Biochemist: The target is an ester cyclase from a Caldilineaceae bacterium: MMTESNIQLVREWVEVGWNQSDPDRLADFFPPTFMNEGQPATVDVLIQWNERQRTAFPDIHYEIEDIFATDDRVALRWMATATHTGTLWGFIPSTRKHASWKGIHMLRIVDGRIAEIWATSDIPSMLQQLGVTLQLPEST

The starting minibinder is: SEEKERERKLIEYVNEKLDSLEGKTGFEAYDVLAEIYKELKKENPDAYVFSEIYVIIMEAFMDYGEFGSANNLDYYVEEMRDALEEYEEELE

Here is the predicted structure of the unmutated complex.
């Protein structure tokens, strides 16, 4: 069925694109241009994101915890686990701490390729586990 | 004073970097925010406003979105500009 093949496409994307972080294979999952959070994008966005994530978290690993599809949509819930051994976002030095955090993706599949991505993840929980906290400025 | 002049130069630096964001989104925009953060940490200014800038940049990165989306970037840029403008009025 189309929904079963859509789920399998997304499972393969998570393994190849997220866990293996293989830039040569990413084009297999996407049309030349797709929508990322409402903006036109190419796989170069995903490649750069993977590189930045793995700079901070060289051992990051993603597990799909739930996934389902209806019509041309796929939704998944995932968990990331990682150790913070590199610089995060270009300015947060390694804390050497472990973190696990969750996220959700909502995807649209067109002609066997991922045409649209919406996503969110629990970045505040990740930062809290790393000991990176926002402190409100004190008035003086 | 020498410290006030240093603060005015840092405010000018930040505003110039924020101006450079025109038309940018995603990683390019967030790389500029990271540059601002690092420069302010290096200069280590005492004025309270720069602590507000750090917080706003952290909030922008927490709202970064998956895969480099910058959907709320304009909000954070405006917050930083407003904070700097308010502080400059206090220097008068």
């Amino acid at each position: 069925m189309m929904t079963e093949s859509n789920i399998q496409l997304v499972r393969e994307w998570v393994e190849v694109g997220w866990n293996q972080s293989d830039p040569d294979r990413l084009a297999d999952f996407f049309p030349p241009t797709f929508m990322n959070e409402g903006q036109p994008a190419t796989v170069d966005v995903l490649i750069q994101w993977n590189e930045r994530q793995r700079t901070a978290f060289p051992d990051i690993h993603y597990e799909i915890e739930d996934i389902f599809a209806t019509d041309d949509r796929v939704a998944l819930r995932w968990m990331a686990t990682a150790t913070h051994t590199g610089t995060l976002w270009g300015f947060i030095p390694s804390t050497r701490k472990h973190a696990s955090w969750k996220g959700i993706h909502m995807l649209r599949i067109v002609d066997g390729r991922i045409a649209e991505i919406w996503a969110t993840s629990d970045i505040p929980s990740m930062l809290q586990q790393l000991g990176v906290t926002l402190q409100l400025p004190e008035s003086t | 004073s020498e410290e006030k002049e240093r603060e005015r130069k840092l405010i000018e630096y930040v505003n110039e970097k924020l101006d450079s964001l025109e038309g940018k989104t995603g990683f390019e925009a967030y790389d500029v925010l990271a540059e601002i953060y690092k420069e302010l940490k290096k200069e280590n200014p005492d004025a309270y406003v720069f602590s507000e800038i750090y917080v706003i940049i952290m909030e922008a990165f927490m709202d970064y979105g998956e895969f480099g989306s910058a959907n709320n970037l304009d909000y954070y840029v405006e917050e930083m500009r407003d904070a700097l403008e308010e502080y400059e009025e206090e220097l008068e």

Structural biologist: All structures and binding effects here are computed, not measured.

Biochemist: Binder Met58 and Phe61 both rest on target Trp89 and Phe91, with Met58 also reaching Ile92 and Leu134. Does M58N with F61W favour or disfavour binding?

Structural biologist: It strongly disfavours predicted binding, so the start remains the running best. The mutant cannot be placed reliably. Polar asparagine may suit this greasy patch poorly, or tryptophan may crowd it.

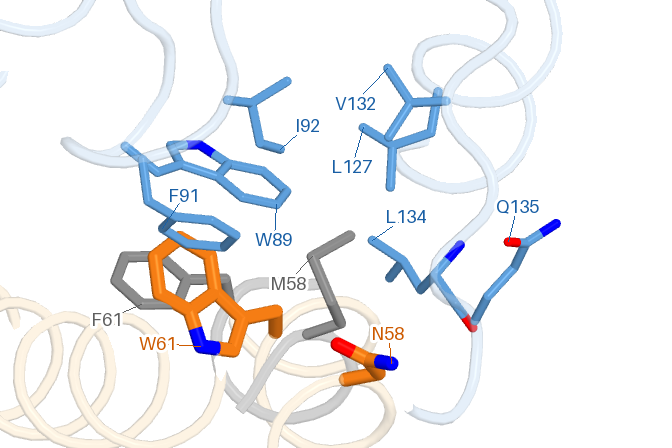
M58N and F61W near target Trp89 and Phe91, with old side chains gray, new ones orange and target residues blue. These views use one predicted model apiece and draw its polar contacts as dashes; the text follows the consensus of the predictions, so the two can differ.

Biochemist: Binder Glu59 has no stable contact, while Phe67 touches target Trp13, Leu46, Trp49, His105 and Ile117. Is binding gained or reduced with E59D and F67V?

Structural biologist: Neither; predicted binding is about unchanged, and neither mutation is kept. Asp59 stays uninvolved. Val67 touches only target Asn36 and Glu37 but retains a backbone hydrogen bond to Asn36, which may matter more than the ring.

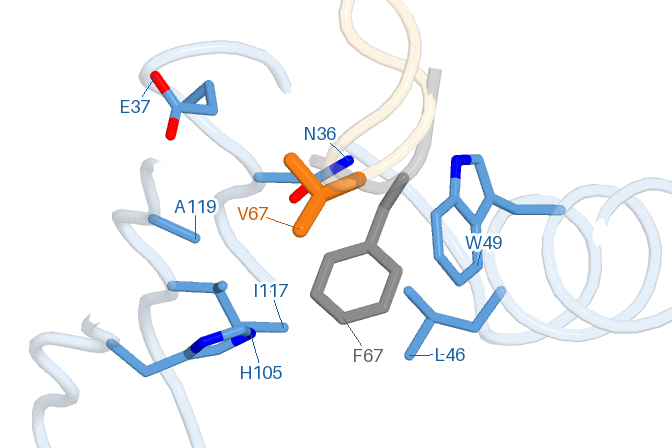
F67V near target Asn36, Glu37 and Trp49.

Biochemist: Binder Tyr37, like Phe61, leans on target Phe91, and binder Asn71 hydrogen-bonds to target Glu37's backbone. Are Y37L, F61V and N71M a gain or a loss?

Structural biologist: A large predicted loss. Leu37 and Val61 keep their partners, but Met71 loses the bond. Binder Met58 leaves target Trp89, and binder Phe27 leaves target Trp49. Looser packing around these rings may outweigh binder Tyr54's new contacts.

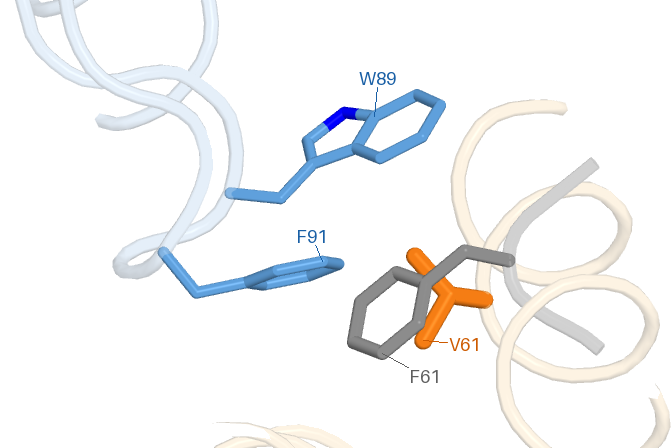
F61V beside target Trp89 and Phe91.

Biochemist: Binder Phe27 lies against target Val45, Gln48, Trp49 and Arg52, sharing Trp49 with binder Phe67. Do F27W and F67M favour or disfavour binding?

Structural biologist: They do neither in the prediction, and are dropped. Trp27 hydrogen-bonds to target Val45's backbone and keeps the other partners. Met67 touches target Ala119 and preserves the Asn36 bond, again suggesting a dispensable ring at 67.

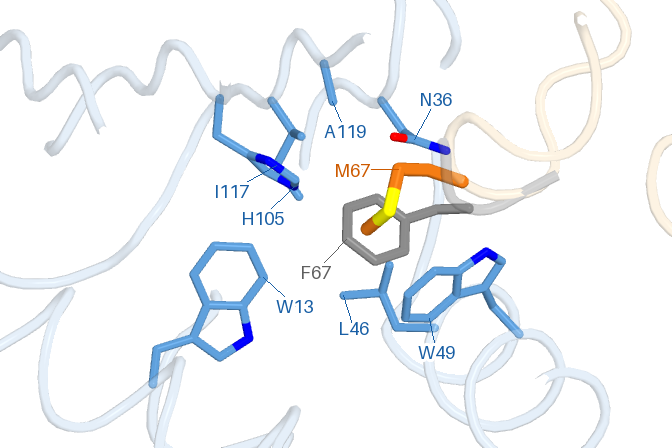
F67M near target Asn36, Trp49 and Ala119.

Biochemist: Binder Tyr48 touches target Pro137, while binder Phe67 and Asn71 bond to target Asn36 and Glu37. Is binding gained or reduced with Y48K, F67N and N71K?

Structural biologist: Neither, as modelled, so the start stays. Lys48 still meets Pro137, Asn67 keeps the backbone bond, and Lys71 forms a salt bridge with Glu37. The exchanges may roughly balance.

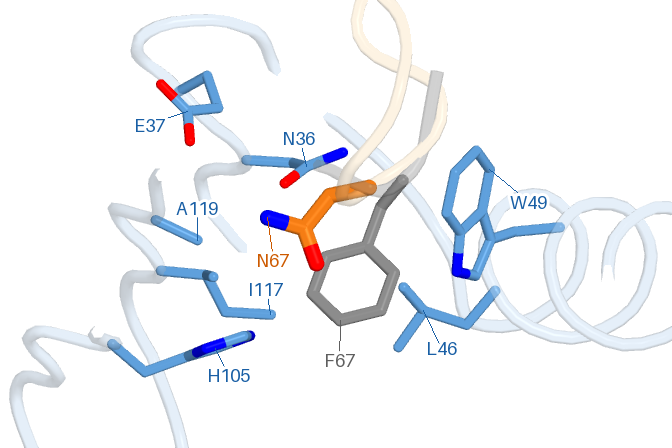
F67N near target Asn36, Glu37 and Trp49.

Biochemist: Binder Lys38 touches target Phe91; binder Glu66 touches target His105 and Ala119 and hydrogen-bonds to Ser121. Is K38M with E66V a gain or a loss?

Structural biologist: Seemingly a wash for predicted binding, so neither is retained. Met38 still meets Phe91, and Val66 sits against target Ala119 and Thr120. Neither charge appears essential.

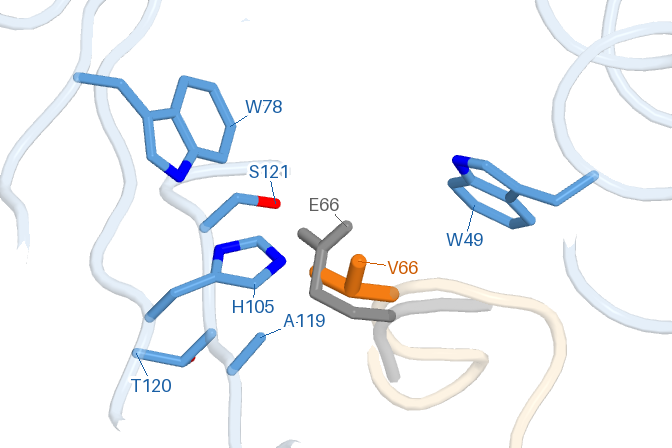
E66V beside target Ala119, Thr120 and Ser121.

Biochemist: Binder Ala34 contacts target Phe91, and binder Ser69 contacts target Glu37. Do A34M and S69K favour or disfavour binding?

Structural biologist: They strongly disfavour modelled binding. Met34 adds target Gly90, and Lys69 forms a salt bridge with Glu37 and bonds to target Ala119's backbone. However, binder Met58 and Phe61 lose target Trp89, and binder Lys38 loses Phe91. The added bulk may pry the helices from those rings.

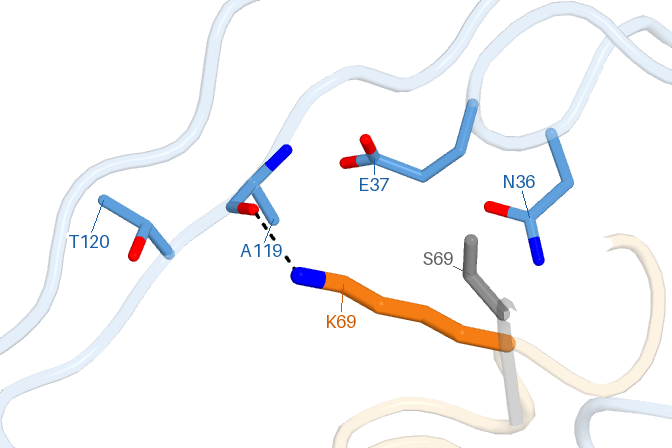
S69K near target Glu37 and Ala119.

Biochemist: Binder Asp31 forms a salt bridge with target Arg52, and binder Glu66 bonds to target Ser121. Is binding gained or reduced with D31E and E66D?

Structural biologist: Reduced, in the prediction. Glu31 keeps the bridge and Asp66 still bonds to Ser121, but binder Phe27 loses target Trp49 as binder Tyr64 engages it. With charges conserved, altered side-chain lengths may shift the fit.

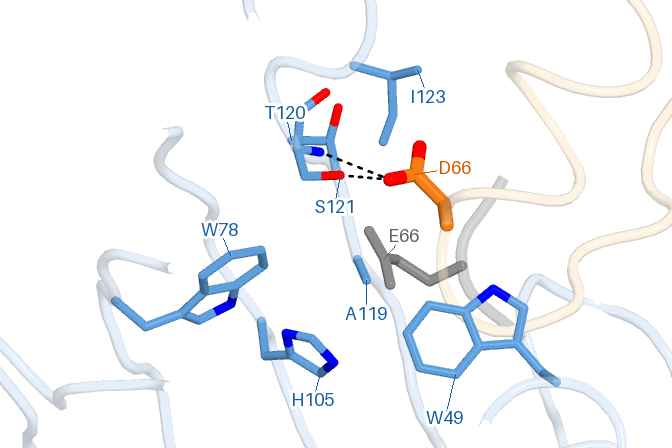
E66D near target Thr120 and Ser121.

Biochemist: Binder Ser51 touches target Pro137, and binder Phe61 meets target Trp89 and Phe91. Is S51H with F61L a gain or a loss?

Structural biologist: A large computed loss. His51 moves to target Leu136. Leu61 keeps both partners, yet binder Met58 again loses Trp89. A branched side chain may support this cluster less well than a flat ring.

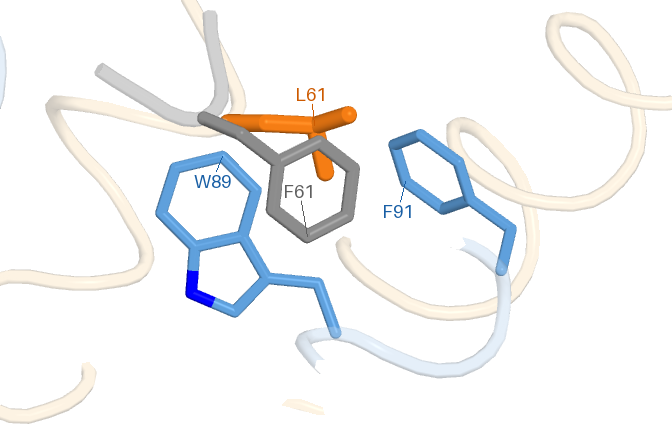
F61L beside target Trp89 and Phe91.

Biochemist: Do F61I, F67I and S69D favour or disfavour binding? The original residues' target partners include Trp89, Trp49 and Glu37, respectively.

Structural biologist: They heavily disfavour predicted binding, and no dependable arrangement emerges. Losing the ring at 61 could contribute, as could repulsion between binder Asp69 and target Glu37.

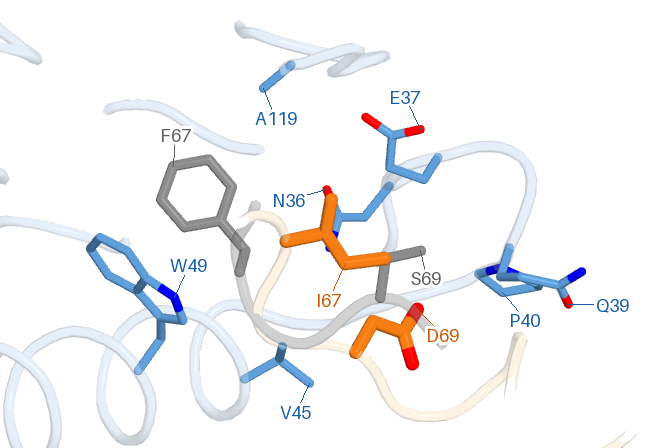
F67I and S69D near target Asn36, Glu37 and Trp49.

Biochemist: Binder Tyr54 has no lasting contact, whereas Phe61 lies on target Trp89 and Phe91. Is binding gained or reduced with Y54R and F61H?

Structural biologist: Gained, by prediction, making this the running best. Arg54 has no stable partner, and His61 keeps both rings. Binder Ile57 now reaches Phe91, and binder Met62 reaches Trp89. A smaller flat ring may let its neighbours settle closer, though either mutation could be responsible.

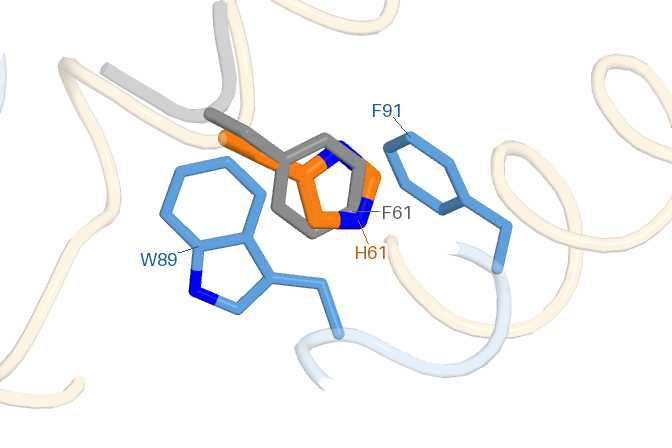
F61H beside target Trp89 and Phe91.

Biochemist: Binder Phe67 now touches target Trp49, Trp78, His105 and Ala119 and bonds to Asn36; binder Gly68 only grazes Asn36, Val45 and Trp49. Is F67N with G68L a gain or a loss?

Structural biologist: A predicted gain, and both join the running best. Both backbones bond to Asn36. Asn67 also hydrogen-bonds to target Glu37 and Ala119's backbone, Leu68 covers Trp49, and binder Glu66 gains bonds to target Thr120 and Ser121. F67N appeared earlier in a neutral mutant, so it may benefit from leucine taking over the hydrophobic role.

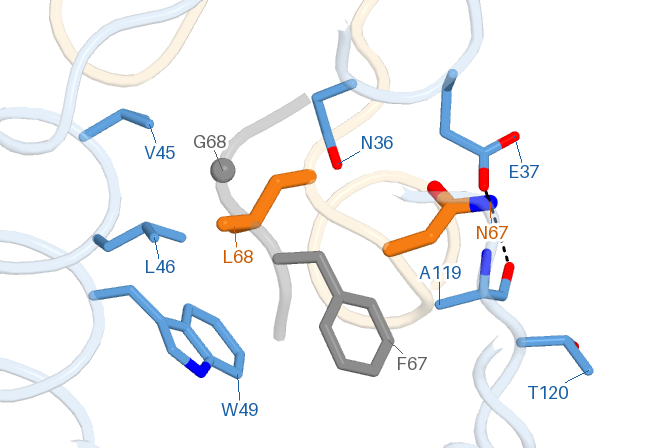
F67N and G68L near target Asn36, Glu37, Trp49 and Ala119.

Biochemist: Binder Val55 touches target Leu136, and binder Met62 nestles among target Trp89, Ile123, Pro124, Leu127 and Leu134. Do V55T and M62A favour or disfavour binding?

Structural biologist: They disfavour computed binding. Thr55 merely brushes target Gln135, Ala62 keeps only Leu134, and binder Glu66 trades its new bonds for target Arg52 and Trp89. Losing hydrophobic contact at both positions may unsettle this version of the helix.

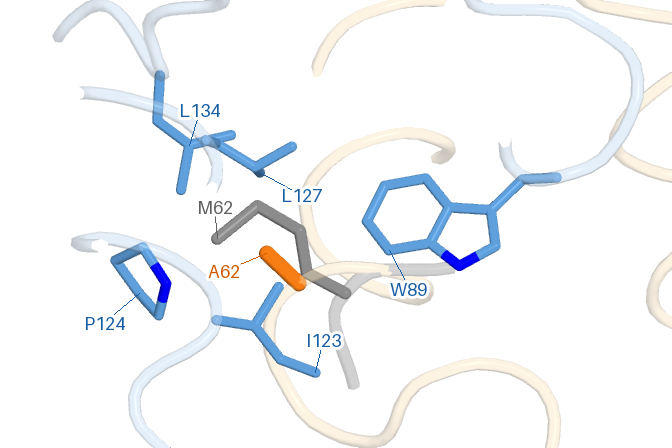
M62A near target Trp89, Ile123 and Leu134.

Biochemist: Binder Lys38 rests on target Phe91. Binder Gly65 skims target Trp49, Ser121 and Ile123, and binder Glu66 bonds to Thr120 and Ser121. Is binding gained or reduced with K38R, G65A and E66A?

Structural biologist: Gained, as modelled; all three enter the running best. Arg38 hydrogen-bonds to target Gly90's backbone, Ala65 fits against target Trp49, Trp89 and Ile123, and Ala66 keeps the backbone bonds to Ser121. Alanine may fill a small hollow and steady the helix, but the contributions cannot be separated.

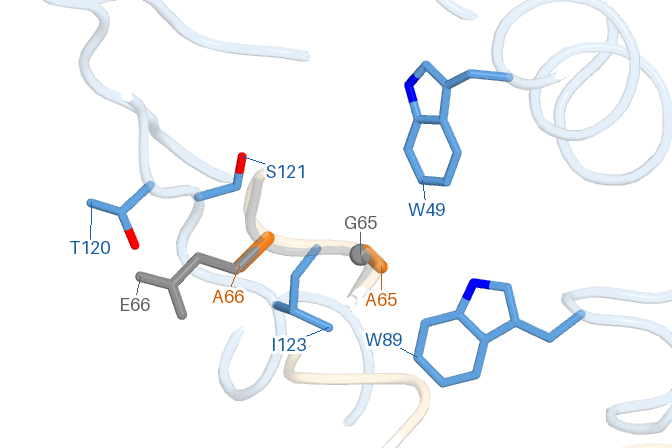
E66A and G65A near target Trp49, Trp89, Ser121 and Ile123.

Biochemist: Binder Phe27 and Leu68 share target Trp49, while binder Tyr48 now scarcely reaches target Leu136 and Pro137. Are F27L, Y48N and L68V a gain or a loss?

Structural biologist: Seemingly neither in the prediction, so none is kept. Leu27 loses target Val45, Asn48 has no stable contact, and binder Asn67 loses its bond to target Asn36. Still, Val68 bonds to Asn36, and both smaller hydrophobic residues cover Trp49, which may suffice.

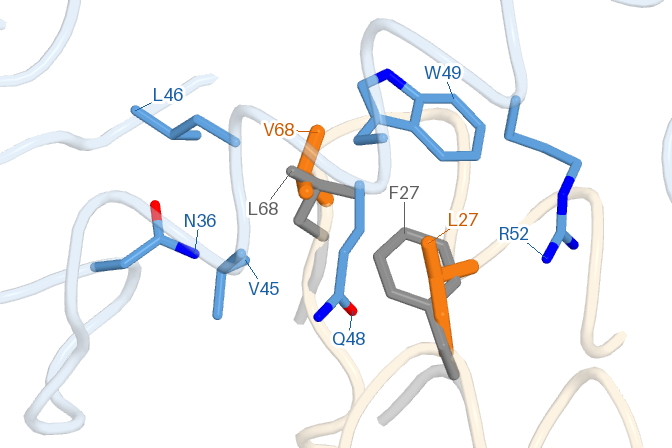
F27L and L68V near target Asn36, Trp49 and Arg52.

Biochemist: Binder Met58 and Met62 span the hydrophobic patch around target Trp89 and Leu134. Do M58I and M62A favour or disfavour binding?

Structural biologist: They do neither, as computed, and the methionines stay. Ile58 retains target Phe91, Val132 and Leu134, while Ala62 touches only target Ile123. M62A's earlier setback may therefore reflect V55T, or binder Ala65 may now compensate.

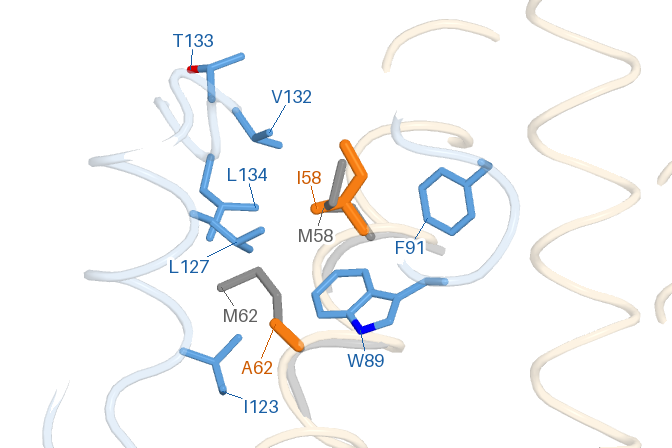
M58I and M62A near target Trp89, Phe91, Ile123 and Leu134.

Biochemist: Binder Asp31, Leu68 and Ser69 engage target Arg52, Trp49 and Glu37, respectively. Is binding gained or reduced with D31N, L68M and S69I?

Structural biologist: Predicted binding is sharply reduced, with no trustworthy placement. Removing the salt bridge's negative charge or crowding the binder's loop are plausible causes.

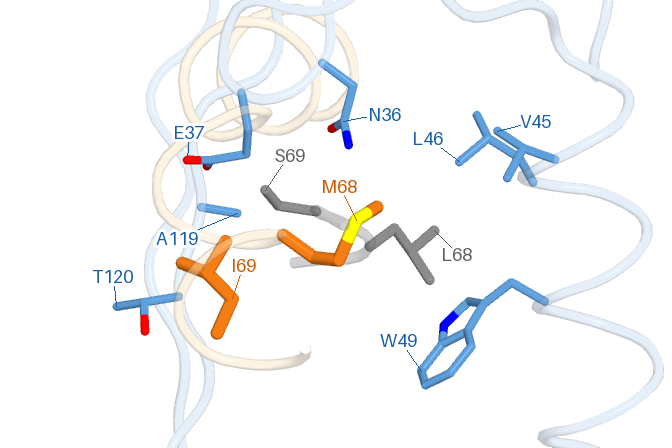
L68M and S69I laid onto the earlier design's pose, near target Asn36, Glu37 and Trp49.

Biochemist: Binder Phe27 covers target Val45, Gln48, Trp49 and Arg52; binder Tyr48 grazes target Pro137, and binder Ser69 meets target Glu37. Are F27Q, Y48M and S69Y a gain or a loss?

Structural biologist: A predicted loss. Gln27 keeps only Arg52, and Met48 remains peripheral. Tyr69 adds target Gln39, but binder Asn71 loses its bond to Glu37. Lost hydrophobic cover or a crowded loop could explain it.

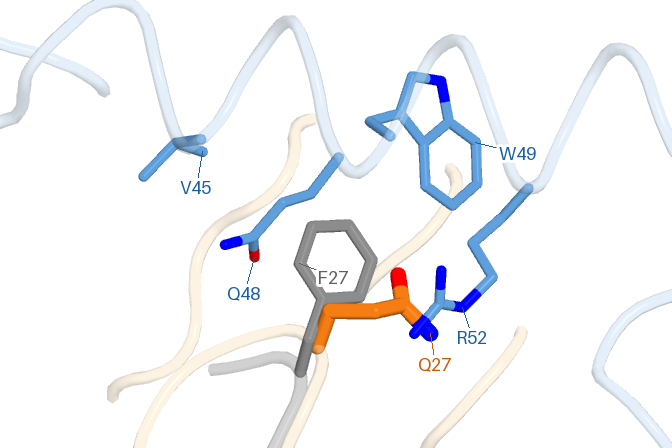
F27Q near target Val45, Gln48, Trp49 and Arg52.

Biochemist: Which design is best overall?

Structural biologist: The one carrying K38R, Y54R, F61H, G65A, E66A, F67N and G68L, predicted to bind far better than the start: SEEKERERKLIEYVNEKLDSLEGKTGFEAYDVLAEIYRELKKENPDAYVFSEIRVIIMEAHMDYAANLSANNLDYYVEEMRDALEEYEEELE

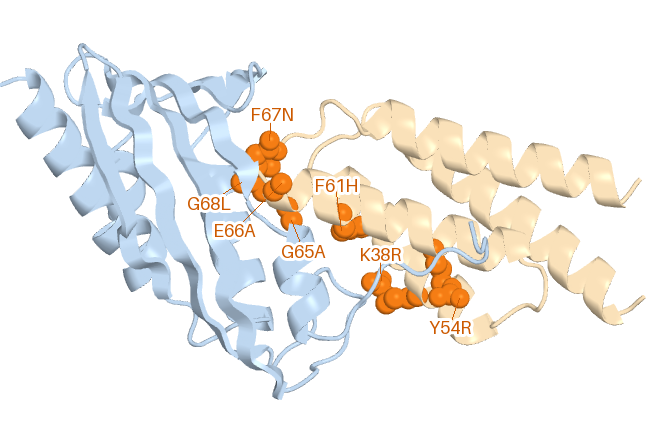
The final complex, with the target pale blue, the binder pale orange and side chains differing from the start as orange spheres.

Biochemist: What does this target want from a binder?

Structural biologist: The predictions favour close packing around target Trp49, Trp89 and Phe91. On the binder, that means a compact ring at 61, alanine at 65 and hydrophobic residues at 27, 58 and 68. Met62 adds broad contact but is sometimes replaceable.

They also favour polar anchors: binder Asp31 with target Arg52, binder Arg38 with target Gly90, and binder Asn67 with target Glu37 and Ala119. The binder's backbone at 66 to 68 bonds to target Ser121 and Asn36 without needing large side chains.

The changes to avoid are aliphatic residues at 61, polar ones at 27 or 58, bulk at 34, and replacing Asp31 or Ser69. Each appears only in mutants with poorer predicted binding, though always alongside other mutations.